The target is a TfoX N-terminal domain-containing protein from Saccharospirillum, and the sequence used here may be a single domain of it. Its binding site lies near the N-terminus, where a helical stretch leads through a short loop into a strand.

Target sequence: MDKINRSRRIHYLLQFIPEDLTPQVGIYFGEHVVRVEGQLCLVVTLDGDVGIRATDPELEAKLLRTCGRRNWVAHGRVYEQWYLLPGDQALGQAPVTDWVRQSAEGSAALARREEARMRS

The binder is a 121-residue nanobody, numbered sequentially along its chain rather than by an antibody scheme.

Starting sequence: QVQLVESGGGLVQPGGSLRLSCAASGINGVILLMGWYRQAPGKQRELVARSGLEGVTKYADSVKGRFTISRDNDKSTVYLQMNSLKPEDTAVYYCNIVWLDSRTMIVQKSWGQGTQVTVSS

Predicted starting complex, target first:
Amino acid sequence: MDKINRSRRIHYLLQFIPEDLTPQVGIYFGEHVVRVEGQLCLVVTLDGDVGIRATDPELEAKLLRTCGRRNWVAHGRVYEQWYLLPGDQALGQAPVTDWVRQSAEGSAALARREEARMRS
Amino acid sequence: QVQLVESGGGLVQPGGSLRLSCAASGINGVILLMGWYRQAPGKQRELVARSGLEGVTKYADSVKGRFTISRDNDKSTVYLQMNSLKPEDTAVYYCNIVWLDSRTMIVQKSWGQGTQVTVSS
């Protein structure tokens, strides 16, 4: 998938992330990613697939049922908590929009717990 | 500087119509969501309607079928057509945008100053 269509896809998915989490778009090994509170939660791969971080076992079970064990690979590293959806799926409908939101919220919660632990 | 200019509010009788406009300027980035919130005296601000990319819309249940949101991306402007107005629609209506700042790449939100809508016989 070309760069313009990948950019459109990440912008389209941003609208389903709660804005109060102040999501930030970035590049990670050439792939568009979204961070919330410094945590990666979303990727659009060079092939145009959508990678979602499984932030808890319930979300992981849902993603695994849909995607199988198709994990995100970047720069030779396998990201085992990350599941790839084919980019030609209906990304603007439940359950995908719920999974995007849940991953962003869960990633922010993990970031906050880590901050609190480091202060103590 | 981001500025949101609302217009089209006013006083109207029950059953009447109003059309709100909000023009955004000073955006260096991508506008993701444009929408309307309202706040009546003594109540919390609530979503009325919002318009996203590629036809994504959301309405409060209390306004479905009576209000219609639309946007003109070339003018960075959002509209709210308000039909069959009721006294309970009386509120200050606020324009809101959610946008990706191209310098920081952080999603931001911005608010207008509000425009009064009063539905009274």

At the outset, the binder's CDR1 and CDR2 rest against the target's helical residues Tyr12, Leu14, Gln15 and Phe16. CDR3 reaches the target's acidic Glu19 and Asp20, then runs alongside Thr22 to Val25, forming backbone hydrogen bonds. All structures and outcomes here are computed, and none has been checked by experiment. Each variant is made from the running best, which is initially the starting design.

Per the model, binding after V56M+M105Y moves sharply downward. In the starting design, Val56 in CDR2 packs against the target's Gln15 and Phe16, while Met105 in CDR3 lies against the target's Val25 and hydrogen-bonds with it, backbone to backbone. The variant has no reliable pose. Both replacements are larger and may fit poorly, but their effects cannot be separated.

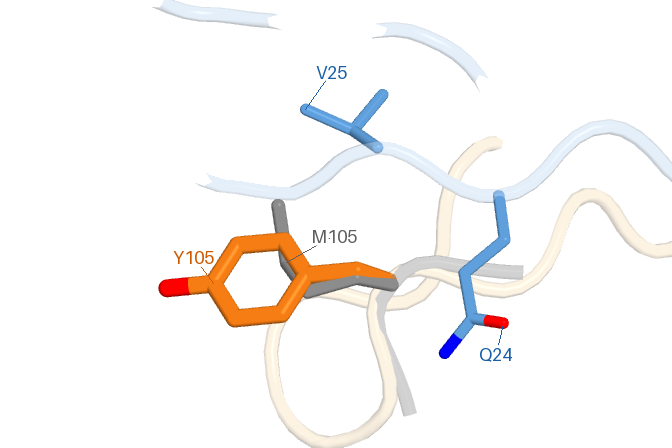
M105Y near the target's Gln24 and Val25, overlaid on the earlier pose, with the old side chain gray, the new one orange and target residues blue. The close-ups each come from a single predicted structure, whose polar contacts are dashed; the text goes by what most predictions agree on, which may be fewer bonds.

Predicted binding after L53M+M105Q is better than that of the running best. In CDR2, Met53 keeps leucine's contact with the target's Tyr12 and its backbone hydrogen bond to Gln15, and also reaches His11. Gln105 preserves both the packing and the backbone bond with the target's Val25. Methionine's flexible reach may help, although neither edit is tested alone. Both are carried forward.

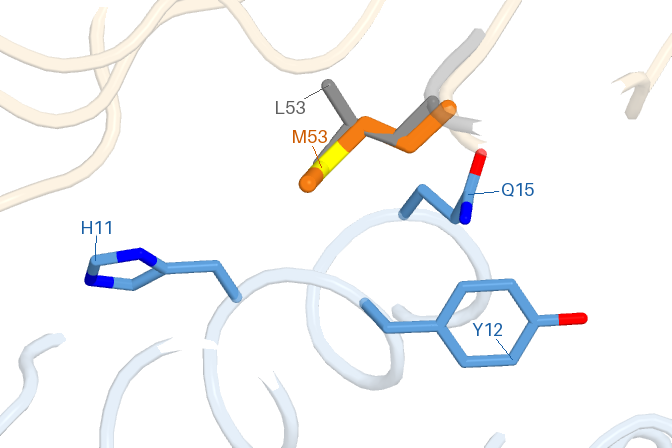
L53M with the target's His11, Tyr12 and Gln15.

The L100D+V107I variant is predicted to leave the binder far less able to bind. In CDR3 of the running best, Leu100 touches the target's Leu14 and Val25, while Val107 packs against Leu14 and Pro23 and shares a backbone hydrogen bond with the proline. The model cannot place the variant with confidence. Burying aspartate against nonpolar residues is probably costly, though the bulkier isoleucine may contribute.

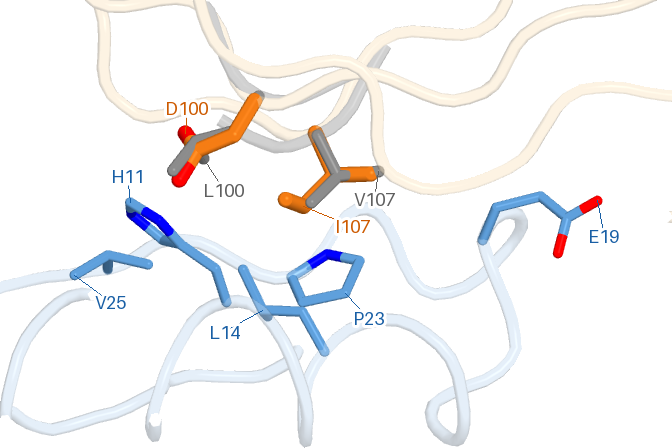
L100D+V107I overlaid on the earlier pose, with the target's His11, Leu14, Glu19, Pro23 and Val25.

With I106W+V107N in place, modelled binding falls steeply. The binder's Ile106, also in CDR3, ordinarily rests against the target's Thr22 and Gln24, but this variant yields no dependable pose. Tryptophan may be too large here, and asparagine brings a polar amide to the target's nonpolar Leu14 and Pro23. Either could be responsible.

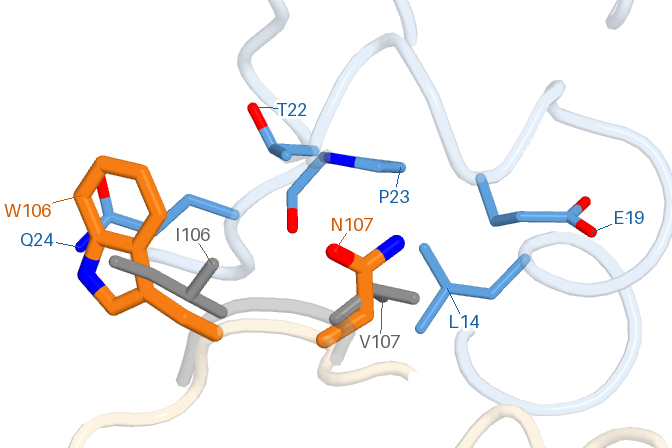
I106W+V107N overlaid on the earlier pose, with the target's Leu14, Glu19, Thr22, Pro23 and Gln24.

After L100F, the predicted affinity is lower. The ring retains leucine's contacts with the target's Leu14 and Val25 and adds His11. However, the binder's Met53 loses His11, and its Gln105 no longer packs against Val25. The larger side chain seems to gain its contact at the expense of other binder residues.

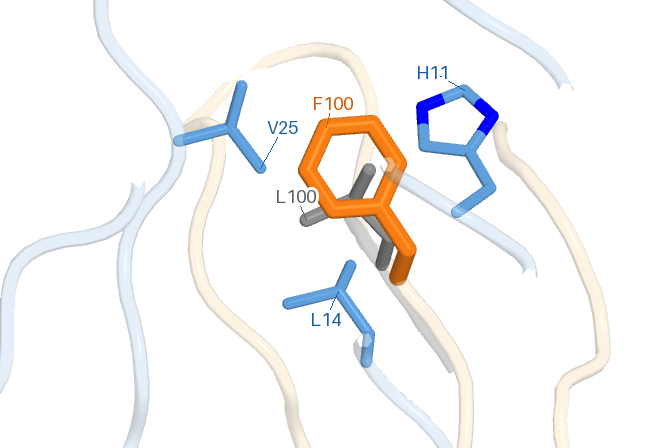
L100F with the target's His11, Leu14 and Val25.

Per the model, Q105L sends binding sharply downward. Whereas the binder's Gln105 packs and hydrogen-bonds with the target's Val25, leucine gives no trustworthy pose. Since both methionine and glutamine are accepted here, shape may matter more than polarity: leucine branches closer to the backbone than glutamine does, and has less reach than either.

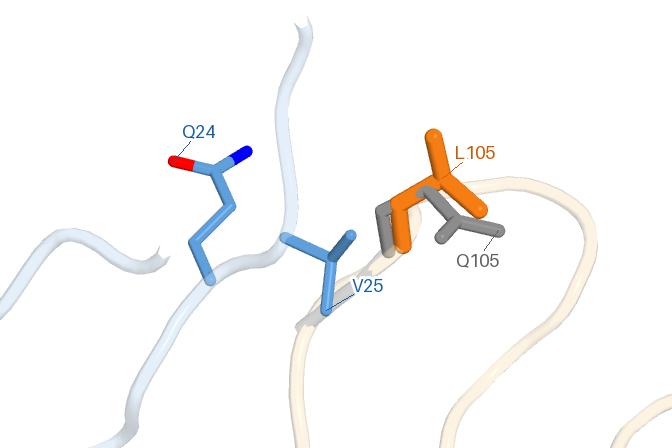
Q105L overlaid on the earlier pose, with the target's Gln24 and Val25.

Binding after L33F is predicted to be better than that of the running best. This CDR1 position packs against the target's Gln15 both before and after the edit, and the binder's Met53 gives up its contact with Tyr12. The contacts alone do not explain the gain, though a flat ring may cover the glutamine more fully. L33F joins L53M and M105Q in the running best.

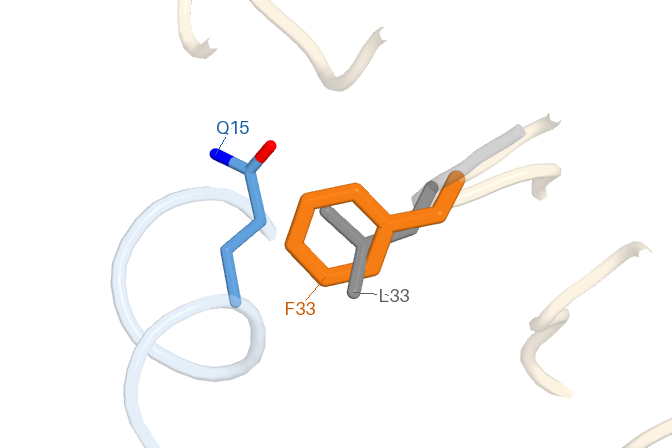
L33F with the target's Gln15.

The I106Q variant is expected to be much less able to bind. Glutamine loses isoleucine's packing against the target's Thr22 and Gln24 and finds no stable partner. The pose shifts: the binder's Leu32 in CDR1 trades the target's Leu14 for His11, and its Val98 in CDR3 leaves Glu19. A nonpolar, β-branched residue at 106 may help hold CDR3 in the extended shape needed for backbone pairing.

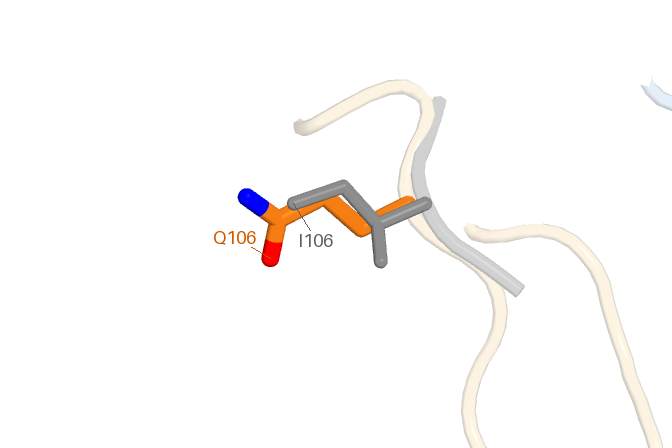
I106Q, with the old binder overlaid on the new pose and no target residue near enough to draw.

With F33I+V107L in place, computed binding drops heavily. The edits remove the binder's ring from the target's Gln15 and enlarge the side chain facing Leu14 and Pro23, and no credible pose results. Both positions remain hydrophobic, which suggests a problem of shape at one or both.

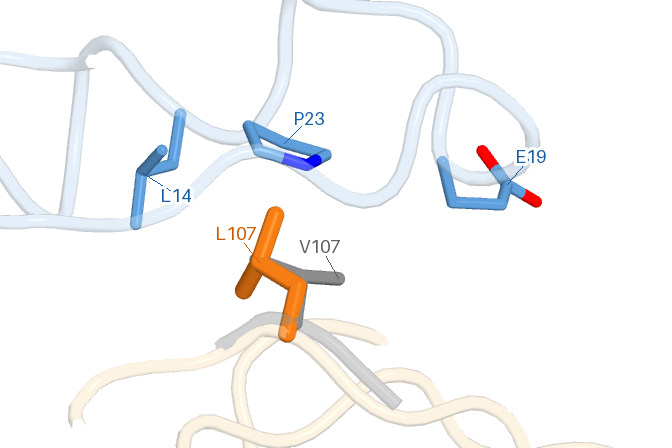
V107L overlaid on the earlier pose, with the target's Leu14, Glu19 and Pro23.

After R50H, the predicted affinity is far lower. In the running best, Arg50 in CDR2 forms a salt bridge with the target's Glu19, whereas histidine makes no lasting contact with the target. Being shorter and mostly uncharged at neutral pH, it probably offers neither the reach nor the charge this glutamate needs.

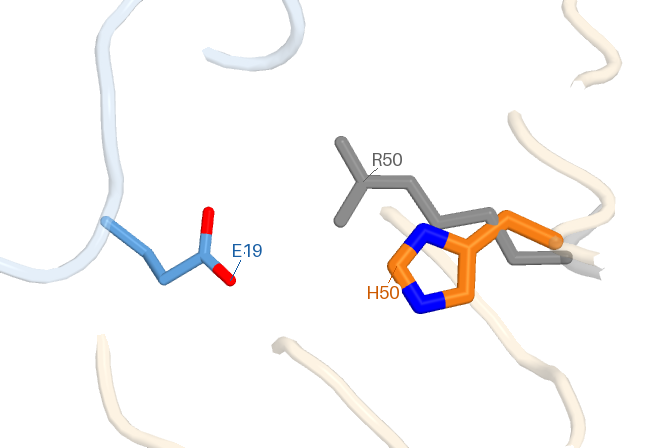
R50H with the target's Glu19.

Per the model, binding after F33Y+V107L moves downward. The binder's Tyr33 still packs against the target's Gln15 and adds a hydrogen bond to its backbone. Leu107 keeps the interactions with Pro23 but touches Glu19 in place of Leu14, and the neighbouring Ile106 loses the target's Thr22. That disturbed packing may outweigh the new bond, though neither edit is isolated. The loss is milder than with F33I+V107L, so with Leu107 present, tyrosine suits position 33 better than isoleucine.

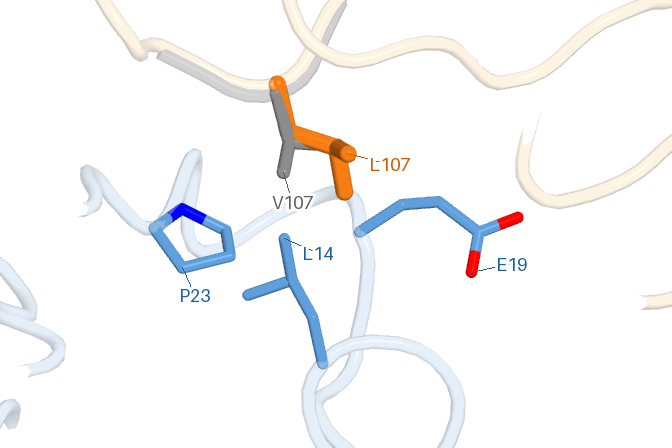
V107L with the target's Leu14, Glu19 and Pro23.

Predicted binding after I106Y is far worse than that of the running best. Tyrosine leaves the target's Thr22 and Gln24 and only grazes Lys3. The binder shifts, its Leu32 losing the target's Leu14 and its Met53 moving from Gln15 toward Arg8 and Tyr12. A large ring appears no better able than glutamine to stand in for the compact isoleucine.

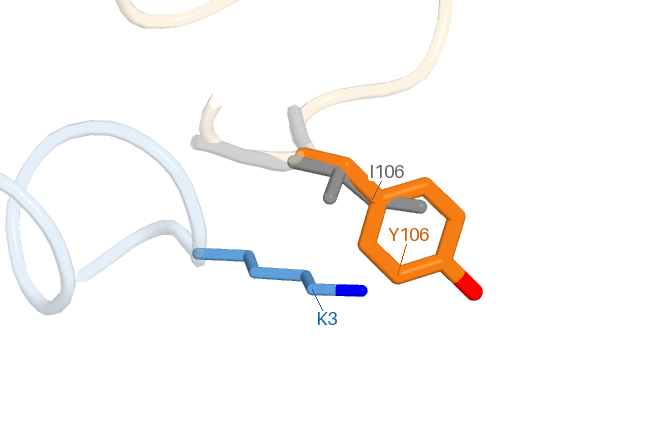
I106Y with the target's Lys3, the old binder overlaid on the new pose.

The V56I+Q105G variant is predicted to be far less able to bind. The binder's Ile56 keeps the target's Gln15 and Phe16 but loses Tyr12, which valine touches in the running best. Gly105 loses both the packing and the backbone bond with Val25, merely brushing the target's Lys3 and Ile4 in a displaced pose. Glycine's flexibility could loosen the backbone pairing, but a role for V56I cannot be excluded.

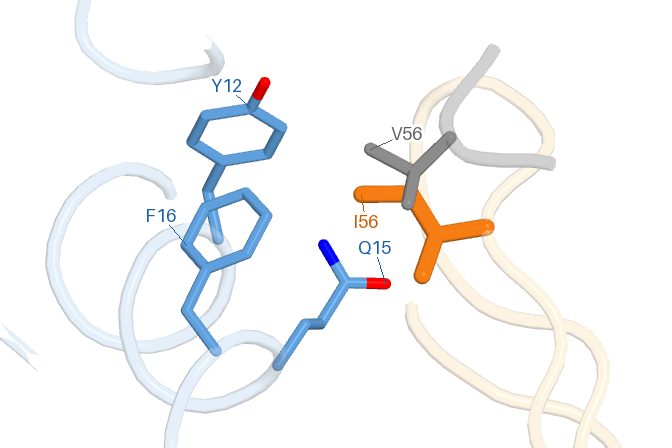
V56I with the target's Tyr12, Gln15 and Phe16.

With I106V in place, modelled binding stays about level. Valine packs against the target's Thr22 and Gln24 as isoleucine does, supporting the inference that a compact, β-branched side chain is what matters here. The running best retains Ile106.

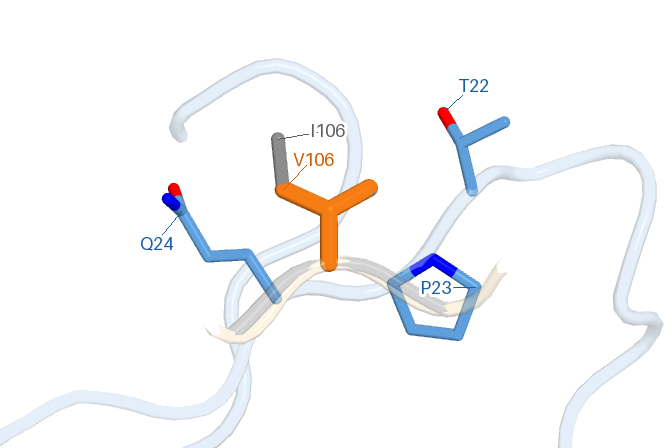
I106V with the target's Thr22, Pro23 and Gln24.

After R50Y+V98M, the expected affinity is much lower. In the running best, both binder positions engage the target's Glu19, Arg50 by a salt bridge and Val98 by packing. The variant's pose is uncertain. Loss of the positive charge is a plausible cause, in keeping with R50H, while methionine's own effect remains unknown.

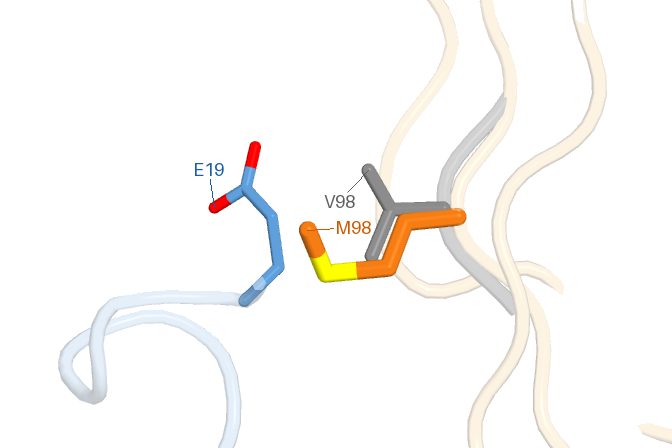
V98M overlaid on the earlier pose, with the target's Glu19.

Per the model, F33S moves binding steeply downward. The binder's Phe33 lies against the target's Gln15, and with serine no convincing pose emerges. The small polar side chain probably leaves a gap, consistent with a position that accepts leucine and does better with a broad ring.

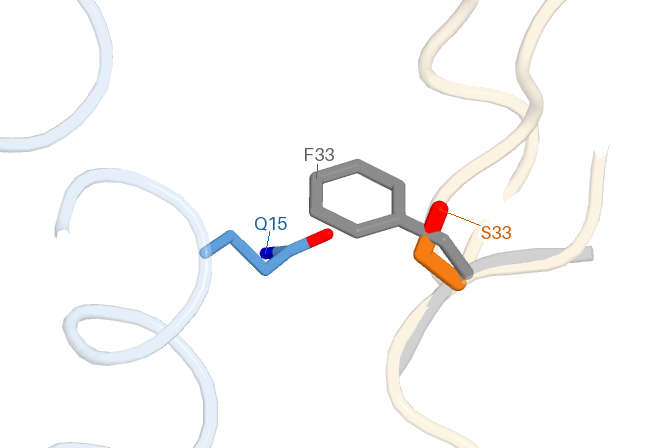
F33S overlaid on the earlier pose, with the target's Gln15.

Predicted binding after V30T is roughly on par with that of the running best. Valine and threonine are similar in shape, and at this CDR1 position each only skims the target's His11. The added hydroxyl probably matters little at the edge of the interface, and the edit is not kept.

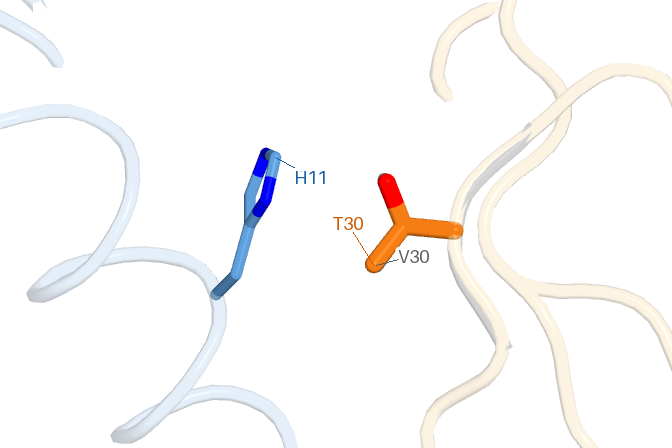
V30T with the target's His11.

The best design overall carries L33F+L53M+M105Q. It is predicted to bind far better than the starting design, and its interface is modelled with confidence.

Final sequence: QVQLVESGGGLVQPGGSLRLSCAASGINGVILFMGWYRQAPGKQRELVARSGMEGVTKYADSVKGRFTISRDNDKSTVYLQMNSLKPEDTAVYYCNIVWLDSRTQIVQKSWGQGTQVTVSS

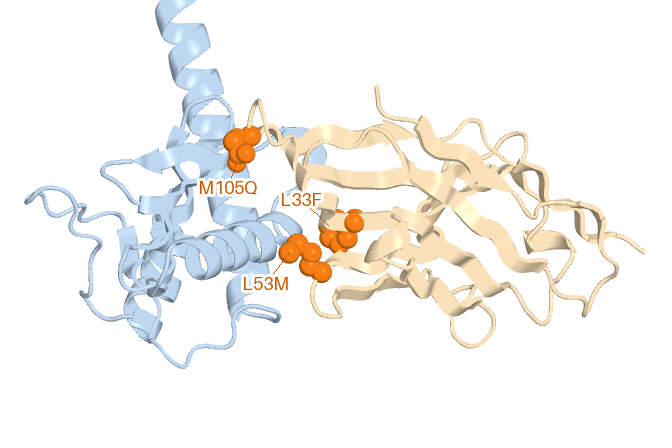
The final complex, with the target pale blue, the binder pale orange and the side chains that differ from the start as orange spheres.

Against the target's helix, the predictions favor a broad, largely nonpolar surface: phenylalanine at binder position 33 on Gln15, Met53 reaching His11 and Gln15, and Val56 against Tyr12, Gln15 and Phe16. Leucine at binder position 100 spans the target's His11, Leu14 and Val25. For the acidic patch they favor a long, positive side chain at 50, where arginine pairs with Glu19. The binder's Lys109 similarly pairs with Asp20, although it is never varied.

Along the target's Thr22 to Val25, the predictions favor preserving CDR3's backbone hydrogen bonds, with slender glutamine or methionine at 105 and isoleucine or valine at 106. Valine remains the best-supported choice at 107, though its replacements appear only in paired edits. The predictions argue against serine at 33, loss of the charge at 50, phenylalanine at 100, leucine at 105, and glutamine or tyrosine at 106, and against accepting a new contact that displaces established ones.